Interviewer: What surface of the target does the binder cover?

Designer: A mostly helical face of a histidine kinase/HSP90-like ATPase domain-containing protein from Eubacteriales, where acidic side chains lie beside a hydrophobic patch. The binder is a nanobody. Structures and outcomes alike are computed predictions, with nothing measured in a lab.

Interviewer: The target sequence is: MADFIKFTVTGKPEYIQVVRMGIATLAGNVGFDVEAVDDIKLAVDEACKAITCHGFNSWTNMYEVSCELQEDKMTIAVTDVGDGRSITKEYCPCKNCPQDGDLAMVVIKTLMDQVEIKAMYGEQKSIVMVKSK

The starting nanobody, numbered sequentially along its chain, is: QVQLQESGGGLVQAGGSLRLSCAASGRTSRIHMMGWFRQAPGKEREFVTAILFPDGTTNYADSVKGRFTISRDNAKNTAYLQMNSLKPEDTAVYYCAGFGKRDESNPASKDYWGQGTQVTVSS

In silico complex, binder last:
């Protein structure tokens, strides 16, 4: 049986730091060292940004961050659970915002031991990340 | 702020080699990872390779594994991409990218991009 904690978050960039620090606290408590905690913080930050439109005039209106704590590993899923609407503007000319070619997914895959991107129903996504001790 | 300067592109025949470099300047202590993305005309930008500066961990796109090698020189804050056995489909603008912290007091992530360098592989 694993311990489970979930954050439900309005899709605004300022709330990412709350998630980052909450996940960092959990990682420290289950015994990850400082370098691993730093890796997890950066990966979570990038996953939350990848699930939202990075604040460029358009954000998903809600996402969830679920964390499963086990003795030897930590599993984090960042899931878009919004209704497909932006909470700021309907139009997003993403040609010059953080592009799909961002380092975000490369960073996550390099920092974490396992990464899976799940296509959810519609256009919603979930980024599932695993870090082992 | 961090600035990335790219060099080493050009025209080469299929089967040939090129070496790209990307030097970071400014507040380079914020750079955790560097790498390359590429974009061919009419196509989406795609990941090529990346390297973590602290320990040298690398990641390669499947399309370049075994042909491309990324390395780093931490003292010069520079990443290098050795491209061997080049194919016409490798033709693209290659963009150096860096990833790290926004600043020491706000550790939120930040990405940095170079201006791009053209690589053209003729048949």
């Amino acid at each position: 049986m694993a311990d489970f904690i979930k954050f439900t978050v309005t899709g605004k960039p300022e709330y990412i730091q709350v998630v980052r620090m909450g996940i960092a606290t959990l990682a420290g408590n289950v015994g990850f060292d400082v370098e691993a905690v730093d890796d997890i913080k950066l990966a979570v930050d990038e996953a939350c940004k990848a699930i939202t439109c990075h604040g460029f005039n358009s954000w998903t209106n809600m996402y969830e961050v679920s964390c499963e704590l086990q003795e030897d590993k930590m599993t984090i899923a960042v899931t878009d659970v919004g209704d497909g609407r932006s909470i700021t503007k309907e139009y997003c000319p993403c040609k010059n915002c953080p592009q799909d070619g961002d380092l975000a997914m490369v960073v996550i895959k390099t920092l974490m031991d396992q990464v899976e991107i799940k296509a959810m129903y519609g256009e919603q996504k979930s980024i599932v990340m695993v870090k082992s001790k | 702020q961090v600035q990335l300067q790219e060099s080493g592109g050009g025209l080469v025949q299929a089967g040939g080699s090129l070496r790209l470099s990307c030097a970071a300047s400014g507040r380079t202590s914020r750079i955790h990872m560097m790498g390359w993305f590429r974009q061919a005309p009419g196509k989406e930008r795609e990941f090529v390779t990346a390297i973590l500066f602290p320990d040298g961990t690398t990641n390669y796109a499947d399309s370049v594994k075994g042909r491309f090698t990324i390395s780093r020189d931490n003292a010069k804050n520079t990443a290098y991409l050795q491209m061997n056995s080049l194919k016409p489909e490798d033709t693209a603008v290659y963009y150096c990218a860096g990833f790290g912290k926004r600043d020491e007091s706000n550790p939120a992530s930040k990405d940095y991009w170079g201006q791009g360098t053209q690589v053209t592989v003729s048949s």

Where do they meet?

Designer: In the binder's CDR1, His32 rests on target Leu42, and Met33 on target Val107 and Thr110. CDR2 and two framework phenylalanines add hydrophobic contacts. In CDR3, Phe99 lies against target Glu46, Leu103 and Val107, while Ser109 hydrogen-bonds to target Asp45, Glu46 and Lys49.

Interviewer: Is the binder variant His32→Tyr/Leu52→Ile/Ser109→Thr a predicted upgrade or downgrade?

Designer: A large downgrade. Binder Leu52, in CDR2, originally touches target Thr110, but this variant cannot be placed with confidence, so there are no new contacts to explain the loss. The start remains the running best.

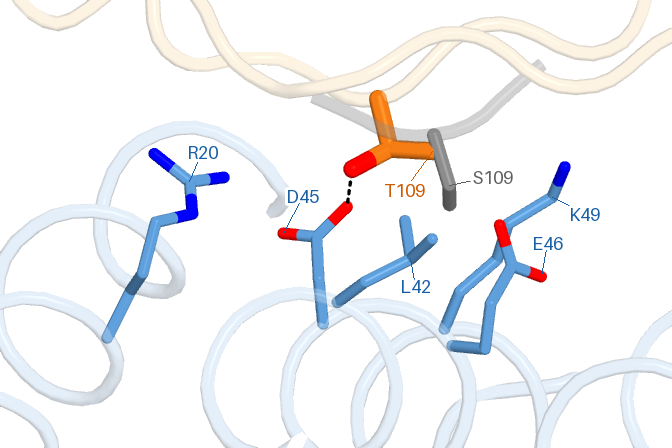
Ser109→Thr near target Asp45, Glu46 and Lys49, with the old side chain gray, the new one orange and target residues blue. Throughout, dashed lines are the polar contacts of just the one model drawn; the text goes by what most predictions agree on, which may be fewer bonds.

Interviewer: After His32→Tyr/Pro54→Arg/Phe99→Val, is the binder expected to attach better?

Designer: Yes, far better. Tyr32 keeps target Leu42, reaches Val107 and hydrogen-bonds to Glu46. In CDR2, where proline had no stable contact, Arg54 forms salt bridges with target Glu35 and Asp39. The smaller Val99 retains only target Leu103, and binder Asp111 gains a salt bridge to target Lys49. The credit cannot be divided, but all three edits carry forward as the running best.

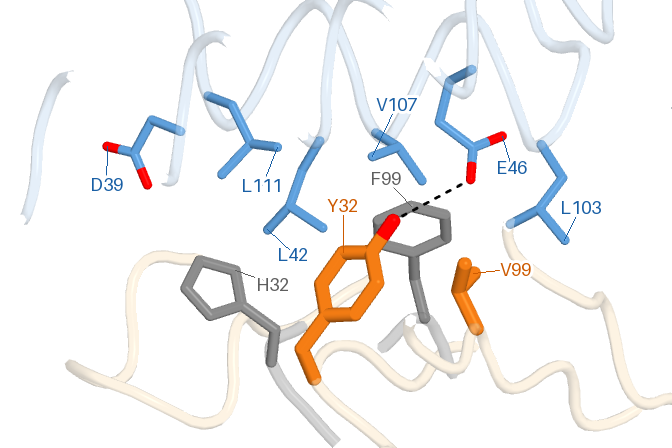
His32→Tyr and Phe99→Val with target Leu42, Glu46, Leu103 and Val107.

Interviewer: Is the target predicted to be bound less tightly after Met33→Ile/Gly100→Glu/Ser109→Thr?

Designer: No, about equally tightly. Ile33 keeps methionine's contacts and adds target Leu111. In CDR3, Glu100 only grazes target Leu42, and Thr109 loses serine's hydrogen bonds. Gains and losses may cancel, and the running best stays.

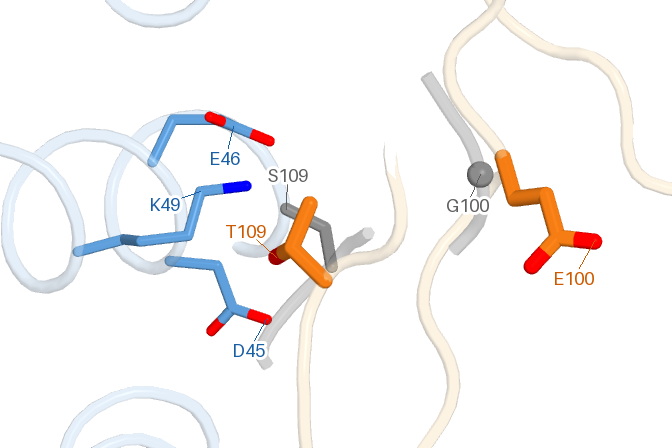
Ser109→Thr and Gly100→Glu with target Asp45, Glu46 and Lys49.

Interviewer: Does Tyr32→Ser/Arg54→Lys/Asp111→Leu leave the target bound more firmly in the model?

Designer: No, far less firmly, and the binder shifts position. Ser32 loses tyrosine's contacts, and Lys54, though still positive, keeps neither salt bridge. Binder Leu111, in CDR3, still touches target Leu103 but cannot pair with Lys49. Polar links disappear at all three sites, which plausibly explains the drop.

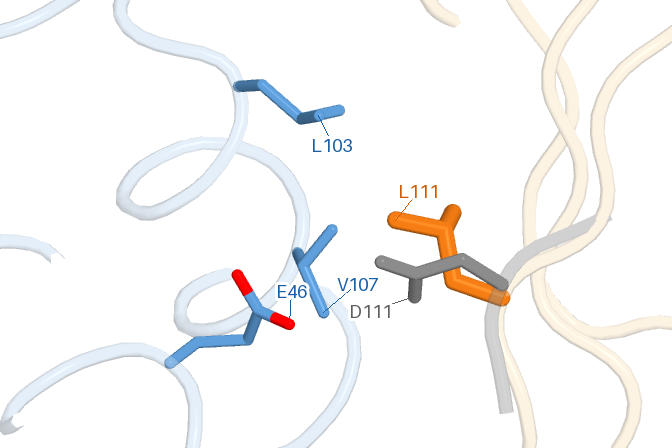
Asp111→Leu near target Glu46, Leu103 and Val107, with the old binder laid onto the new pose.

Interviewer: Does Lys101→Tyr/Arg102→Asn/Ser109→Thr, all in CDR3, hurt or help predicted binding?

Designer: Neither. Tyr101 stays on target Leu42 but gives up lysine's salt bridge to Asp38. Asn102 leaves target Arg20 and Lys41, whose positive charges faced the arginine. Thr109 makes the hydrogen bonds this time, so its hydroxyl can stand in for serine's. None of these edits is kept.

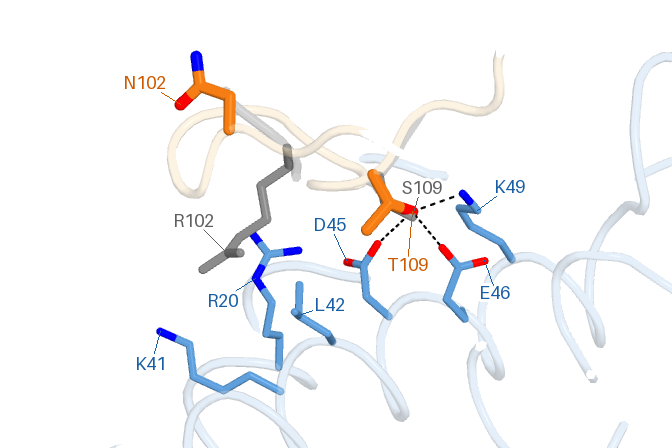
Ser109→Thr and Arg102→Asn with target Arg20, Lys41, Asp45, Glu46 and Lys49.

Interviewer: Is Tyr32→Met/Leu52→Tyr/Arg54→Asn an upgrade or a downgrade in the prediction?

Designer: A downgrade. Met32 holds target Leu42 but loses Val107 and the hydrogen bond to Glu46. Asn54 offers one hydrogen bond to target Glu35 in place of two salt bridges. Tyr52 keeps leucine's contact with target Leu111, adds Thr110 and hydrogen-bonds to Asp39, apparently without making up the difference.

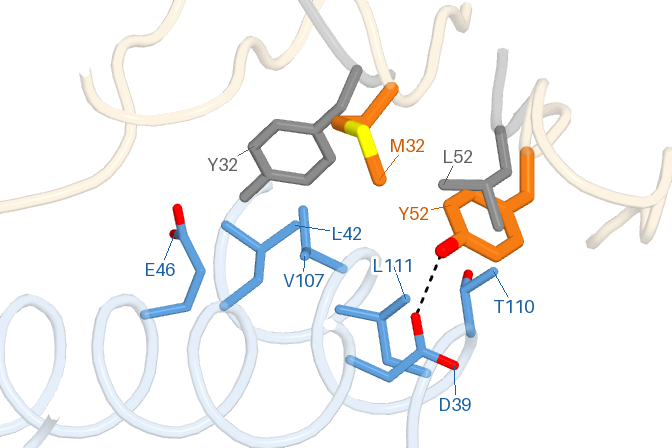
Tyr32→Met and Leu52→Tyr with target Asp39, Leu42, Glu46, Thr110 and Leu111.

Interviewer: With Leu52→Met/Arg54→Asn/Asp111→Arg, should the modelled binder attach better?

Designer: No, much less well, and no reliable placement emerges. I can reason only from the old contacts: the charge facing target Glu35 and Asp39 is gone, and the partner of target Lys49 turns positive, which could repel it.

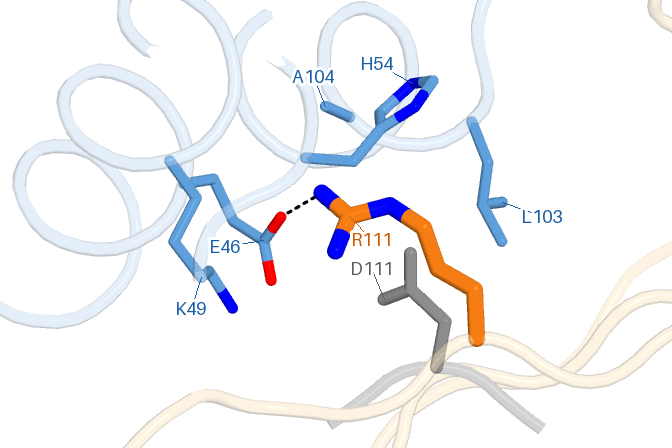
Asp111→Arg near target Glu46, Lys49 and Leu103.

Interviewer: Do the predictions have the target bound less tightly after Arg54→Glu/Pro107→Glu/Asp111→Asn?

Designer: Yes, far less tightly. Glu54 brings the wrong charge for target Glu35 and Asp39 and makes no lasting contact. In CDR3, Glu107 loses proline's fit against target Pro13 and Glu14 and its backbone hydrogen bond to Arg20. Asn111 resembles aspartate in shape but lacks the charge to pair with target Lys49.

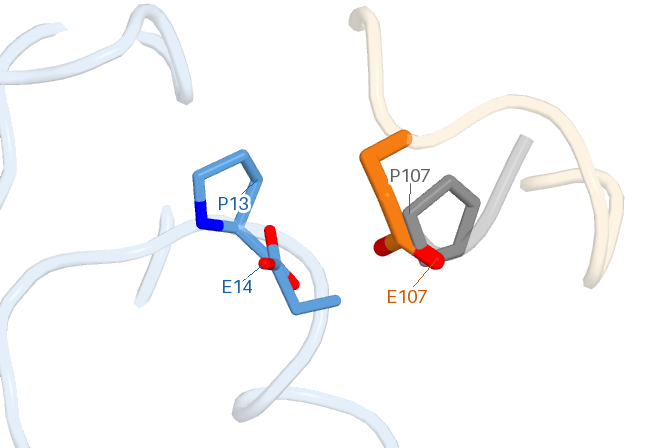
Pro107→Glu beside target Pro13 and Glu14.

Interviewer: Is the target expected to be held more firmly with Ser105→Pro than by the running best?

Designer: No, about as firmly. Neither residue at this CDR3 position makes a steady contact, and the loop seems to tolerate proline's rigidity. The edit is not kept.

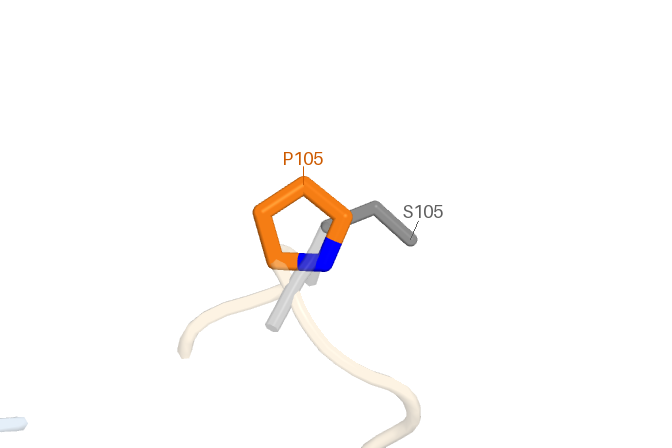
Ser105→Pro, with no target residue close enough to draw.

Interviewer: Does Arg102→Asn alone hurt or help computed binding?

Designer: Neither. Asparagine removes the like charge near target Arg20 and Lys41 and hydrogen-bonds to Asp45, but gives up the packing against Arg20. Relieving that repulsion is apparently not enough, so arginine stays.

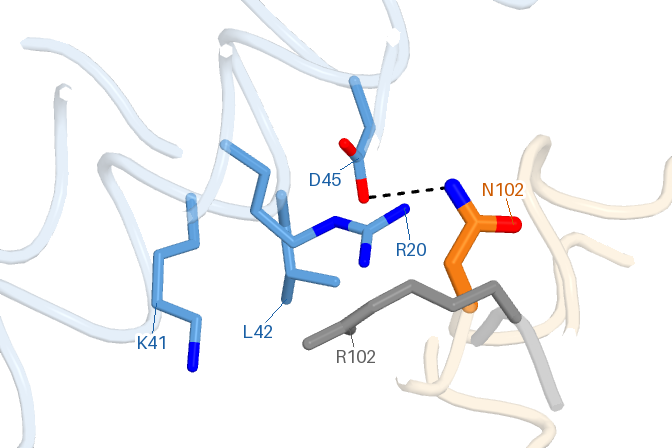
Arg102→Asn among target Arg20, Lys41, Leu42 and Asp45.

Interviewer: Is Lys110→Phe a predicted upgrade or downgrade?

Designer: A sideways move, and it is not kept. This CDR3 lysine only brushes target Lys49, and phenylalanine finds no steady partner. Binder Tyr32 trades target Val107 for Asp38 and Asp39, with no clear net effect.

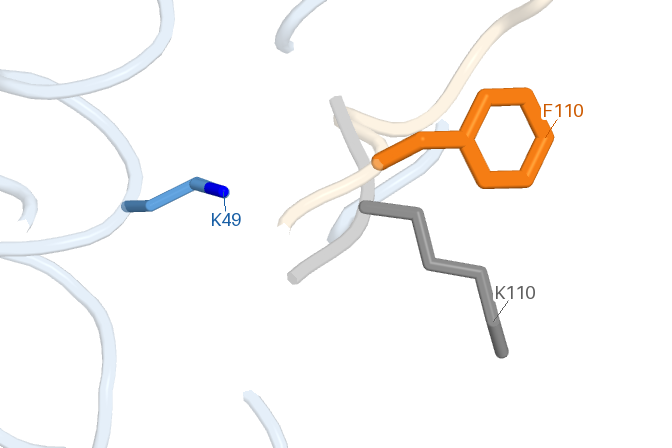
Lys110→Phe near target Lys49.

Interviewer: After Tyr32→Met/Leu52→Met/Ser109→Arg, does the binder attach better in the model?

Designer: No, less well. Met32 and Met52 both find hydrophobic partners, but tyrosine's hydrogen bond to target Glu46 goes. Arg109 forms a salt bridge with that glutamate, at the price of serine's hydrogen bonds and a like charge beside target Lys49. A small hydroxyl may suit these mixed charges better.

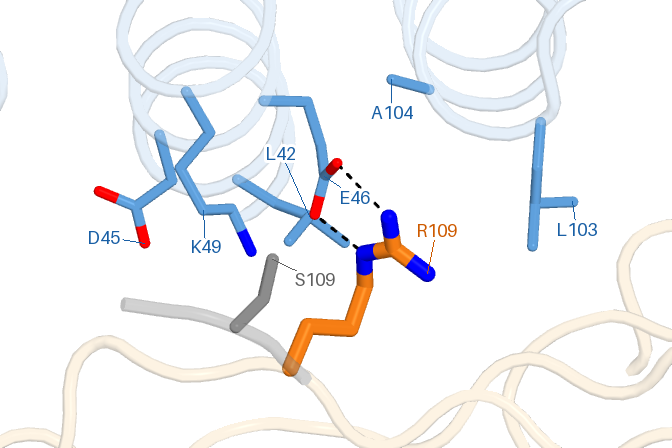
Ser109→Arg with target Asp45, Glu46 and Lys49.

Interviewer: Is predicted binding less tight after Val99→Ala?

Designer: No, about equally tight. Valine rests on target Leu103, whereas alanine barely reaches Leu103 and Val107. That contact seems to contribute little, and the running best keeps valine.

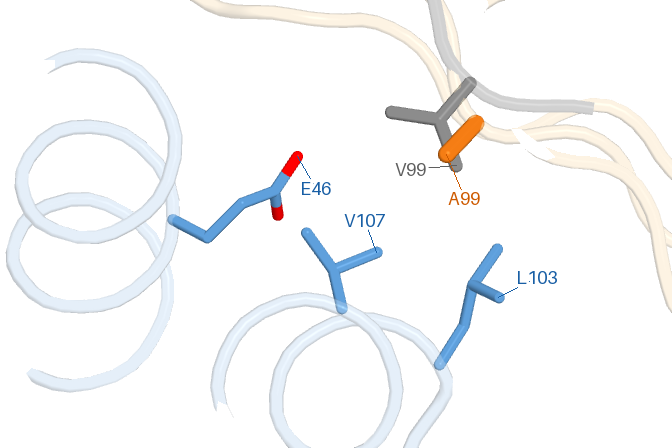
Val99→Ala near target Glu46, Leu103 and Val107.

Interviewer: Does Arg102→Trp give a firmer predicted hold than the running best?

Designer: Yes, firmer. Arginine packed only against target Arg20, while tryptophan lies against Arg20, Lys41, Leu42 and Asp45. A broad, uncharged ring suits the hydrocarbon stretches of such side chains. Since asparagine also removed the charge without benefit, I infer that the added packing matters. Trp102 joins the running best.

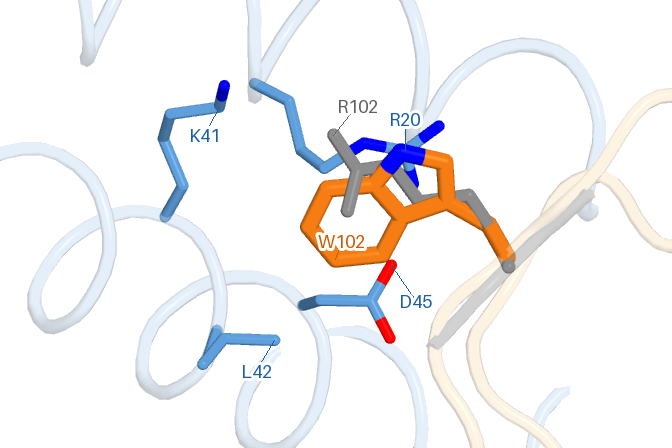
Arg102→Trp among target Arg20, Lys41, Leu42 and Asp45.

Interviewer: Is Leu52→Ile/Ser105→Pro/Asn106→Ile expected to hurt or help binding?

Designer: It hurts. Ile52 touches target Thr110 instead of Leu111, and binder Arg54 loses its salt bridge to target Glu35. The two CDR3 positions make no steady contact before or after. Proline was tolerated alone, so I suspect Ile52, though Ile106 could affect the loop.

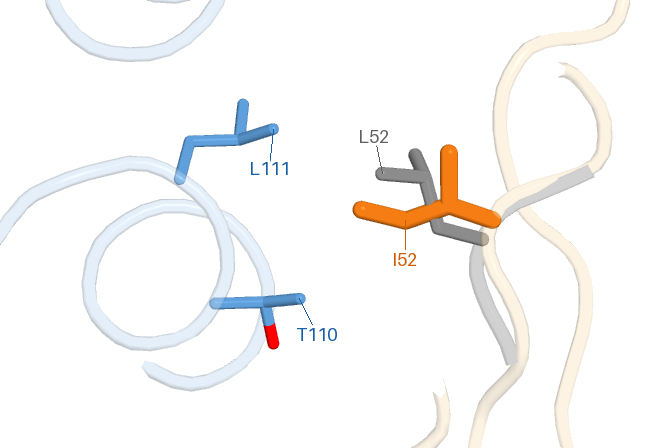
Leu52→Ile beside target Thr110 and Leu111.

Interviewer: Is Asn59→Tyr/Ser109→Ala/Asp111→Gly a modelled upgrade or downgrade?

Designer: A large downgrade. Ala109 loses the hydrogen bonds to target Asp45, Glu46 and Lys49, and Gly111 loses the salt bridge, leaving Lys49 without either partner. In CDR2, Tyr59 loses even asparagine's faint contact with target Val106, Lys109 and Thr110. The broken polar network is the likeliest cause.

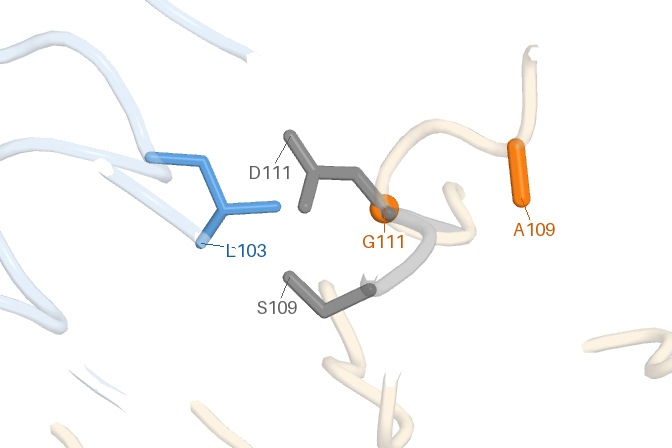
Ser109→Ala and Asp111→Gly with target Leu103, the old binder laid onto the new pose.

Interviewer: With Lys101→Trp/Ser105→Pro/Asp111→Val, is the binder predicted to attach better?

Designer: No, far less well. Trp101 lies against target Lys41 and Leu42 but loses the salt bridge to Asp38, and Pro105 merely skims target Gln17. Val111 keeps target Leu103 but loses Lys49. An earlier variant gave up the Asp38 bridge without harm, which points toward the loss of binder Asp111.

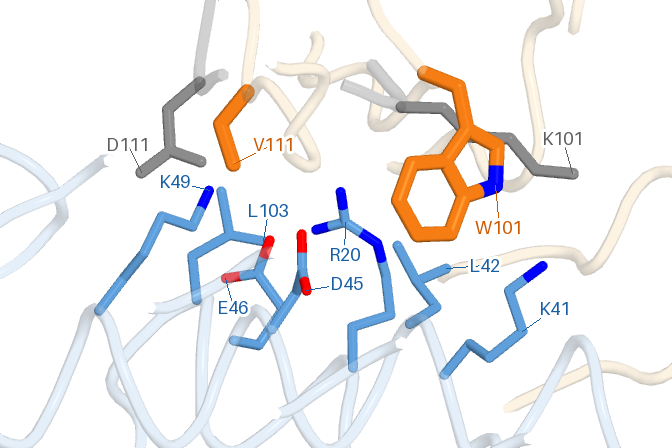
Asp111→Val and Lys101→Trp with target Lys41, Leu42, Lys49 and Leu103.

Interviewer: Which design comes out best overall?

Designer: The one carrying His32→Tyr/Pro54→Arg/Phe99→Val/Arg102→Trp. Its interface is confidently modelled, and its predicted binding is far better than the start's.

Its sequence is: QVQLQESGGGLVQAGGSLRLSCAASGRTSRIYMMGWFRQAPGKEREFVTAILFRDGTTNYADSVKGRFTISRDNAKNTAYLQMNSLKPEDTAVYYCAGVGKWDESNPASKDYWGQGTQVTVSS

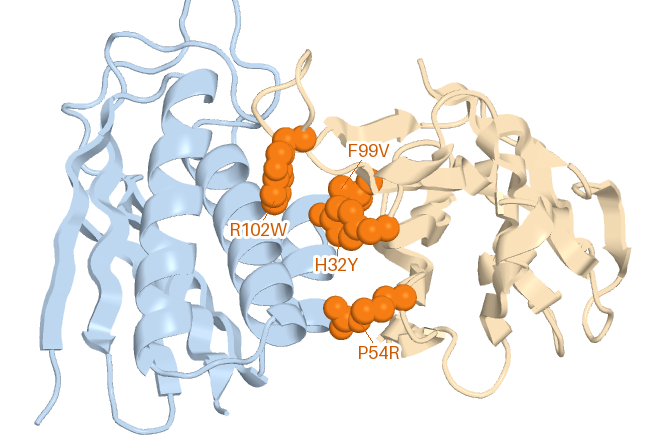
The final complex, with the target pale blue, the binder pale orange and side chains that differ from the start as orange spheres.

Interviewer: What does this target want from a binder?

Designer: The predictions favor hydrophobic packing bordered by matched charges and hydrogen bonds. Binder Met33, Phe37, Phe47, Leu52 and Trp113 cover the target's patch of Leu103, Val106, Val107, Thr110 and Leu111. Tyr32 combines a ring for target Leu42 with a hydroxyl for Glu46. At binder position 102, the large aromatic tryptophan against target Arg20, Lys41, Leu42 and Asp45 is the one gain traced to a single edit.

They also favor binder Arg54 facing target Glu35 and Asp39, a small hydroxyl at binder position 109, and binder Asp111 paired with target Lys49. Binder positions 99, 105 and 110 tolerate the changes tried.

The predictions argue against replacing binder Tyr32, Leu52, Arg54 or Asp111 once these are in place, although each was only replaced alongside other edits. The warning is strongest for Asp111: every variant that removes it is predicted to bind far worse, even when the replacement still touches target Leu103.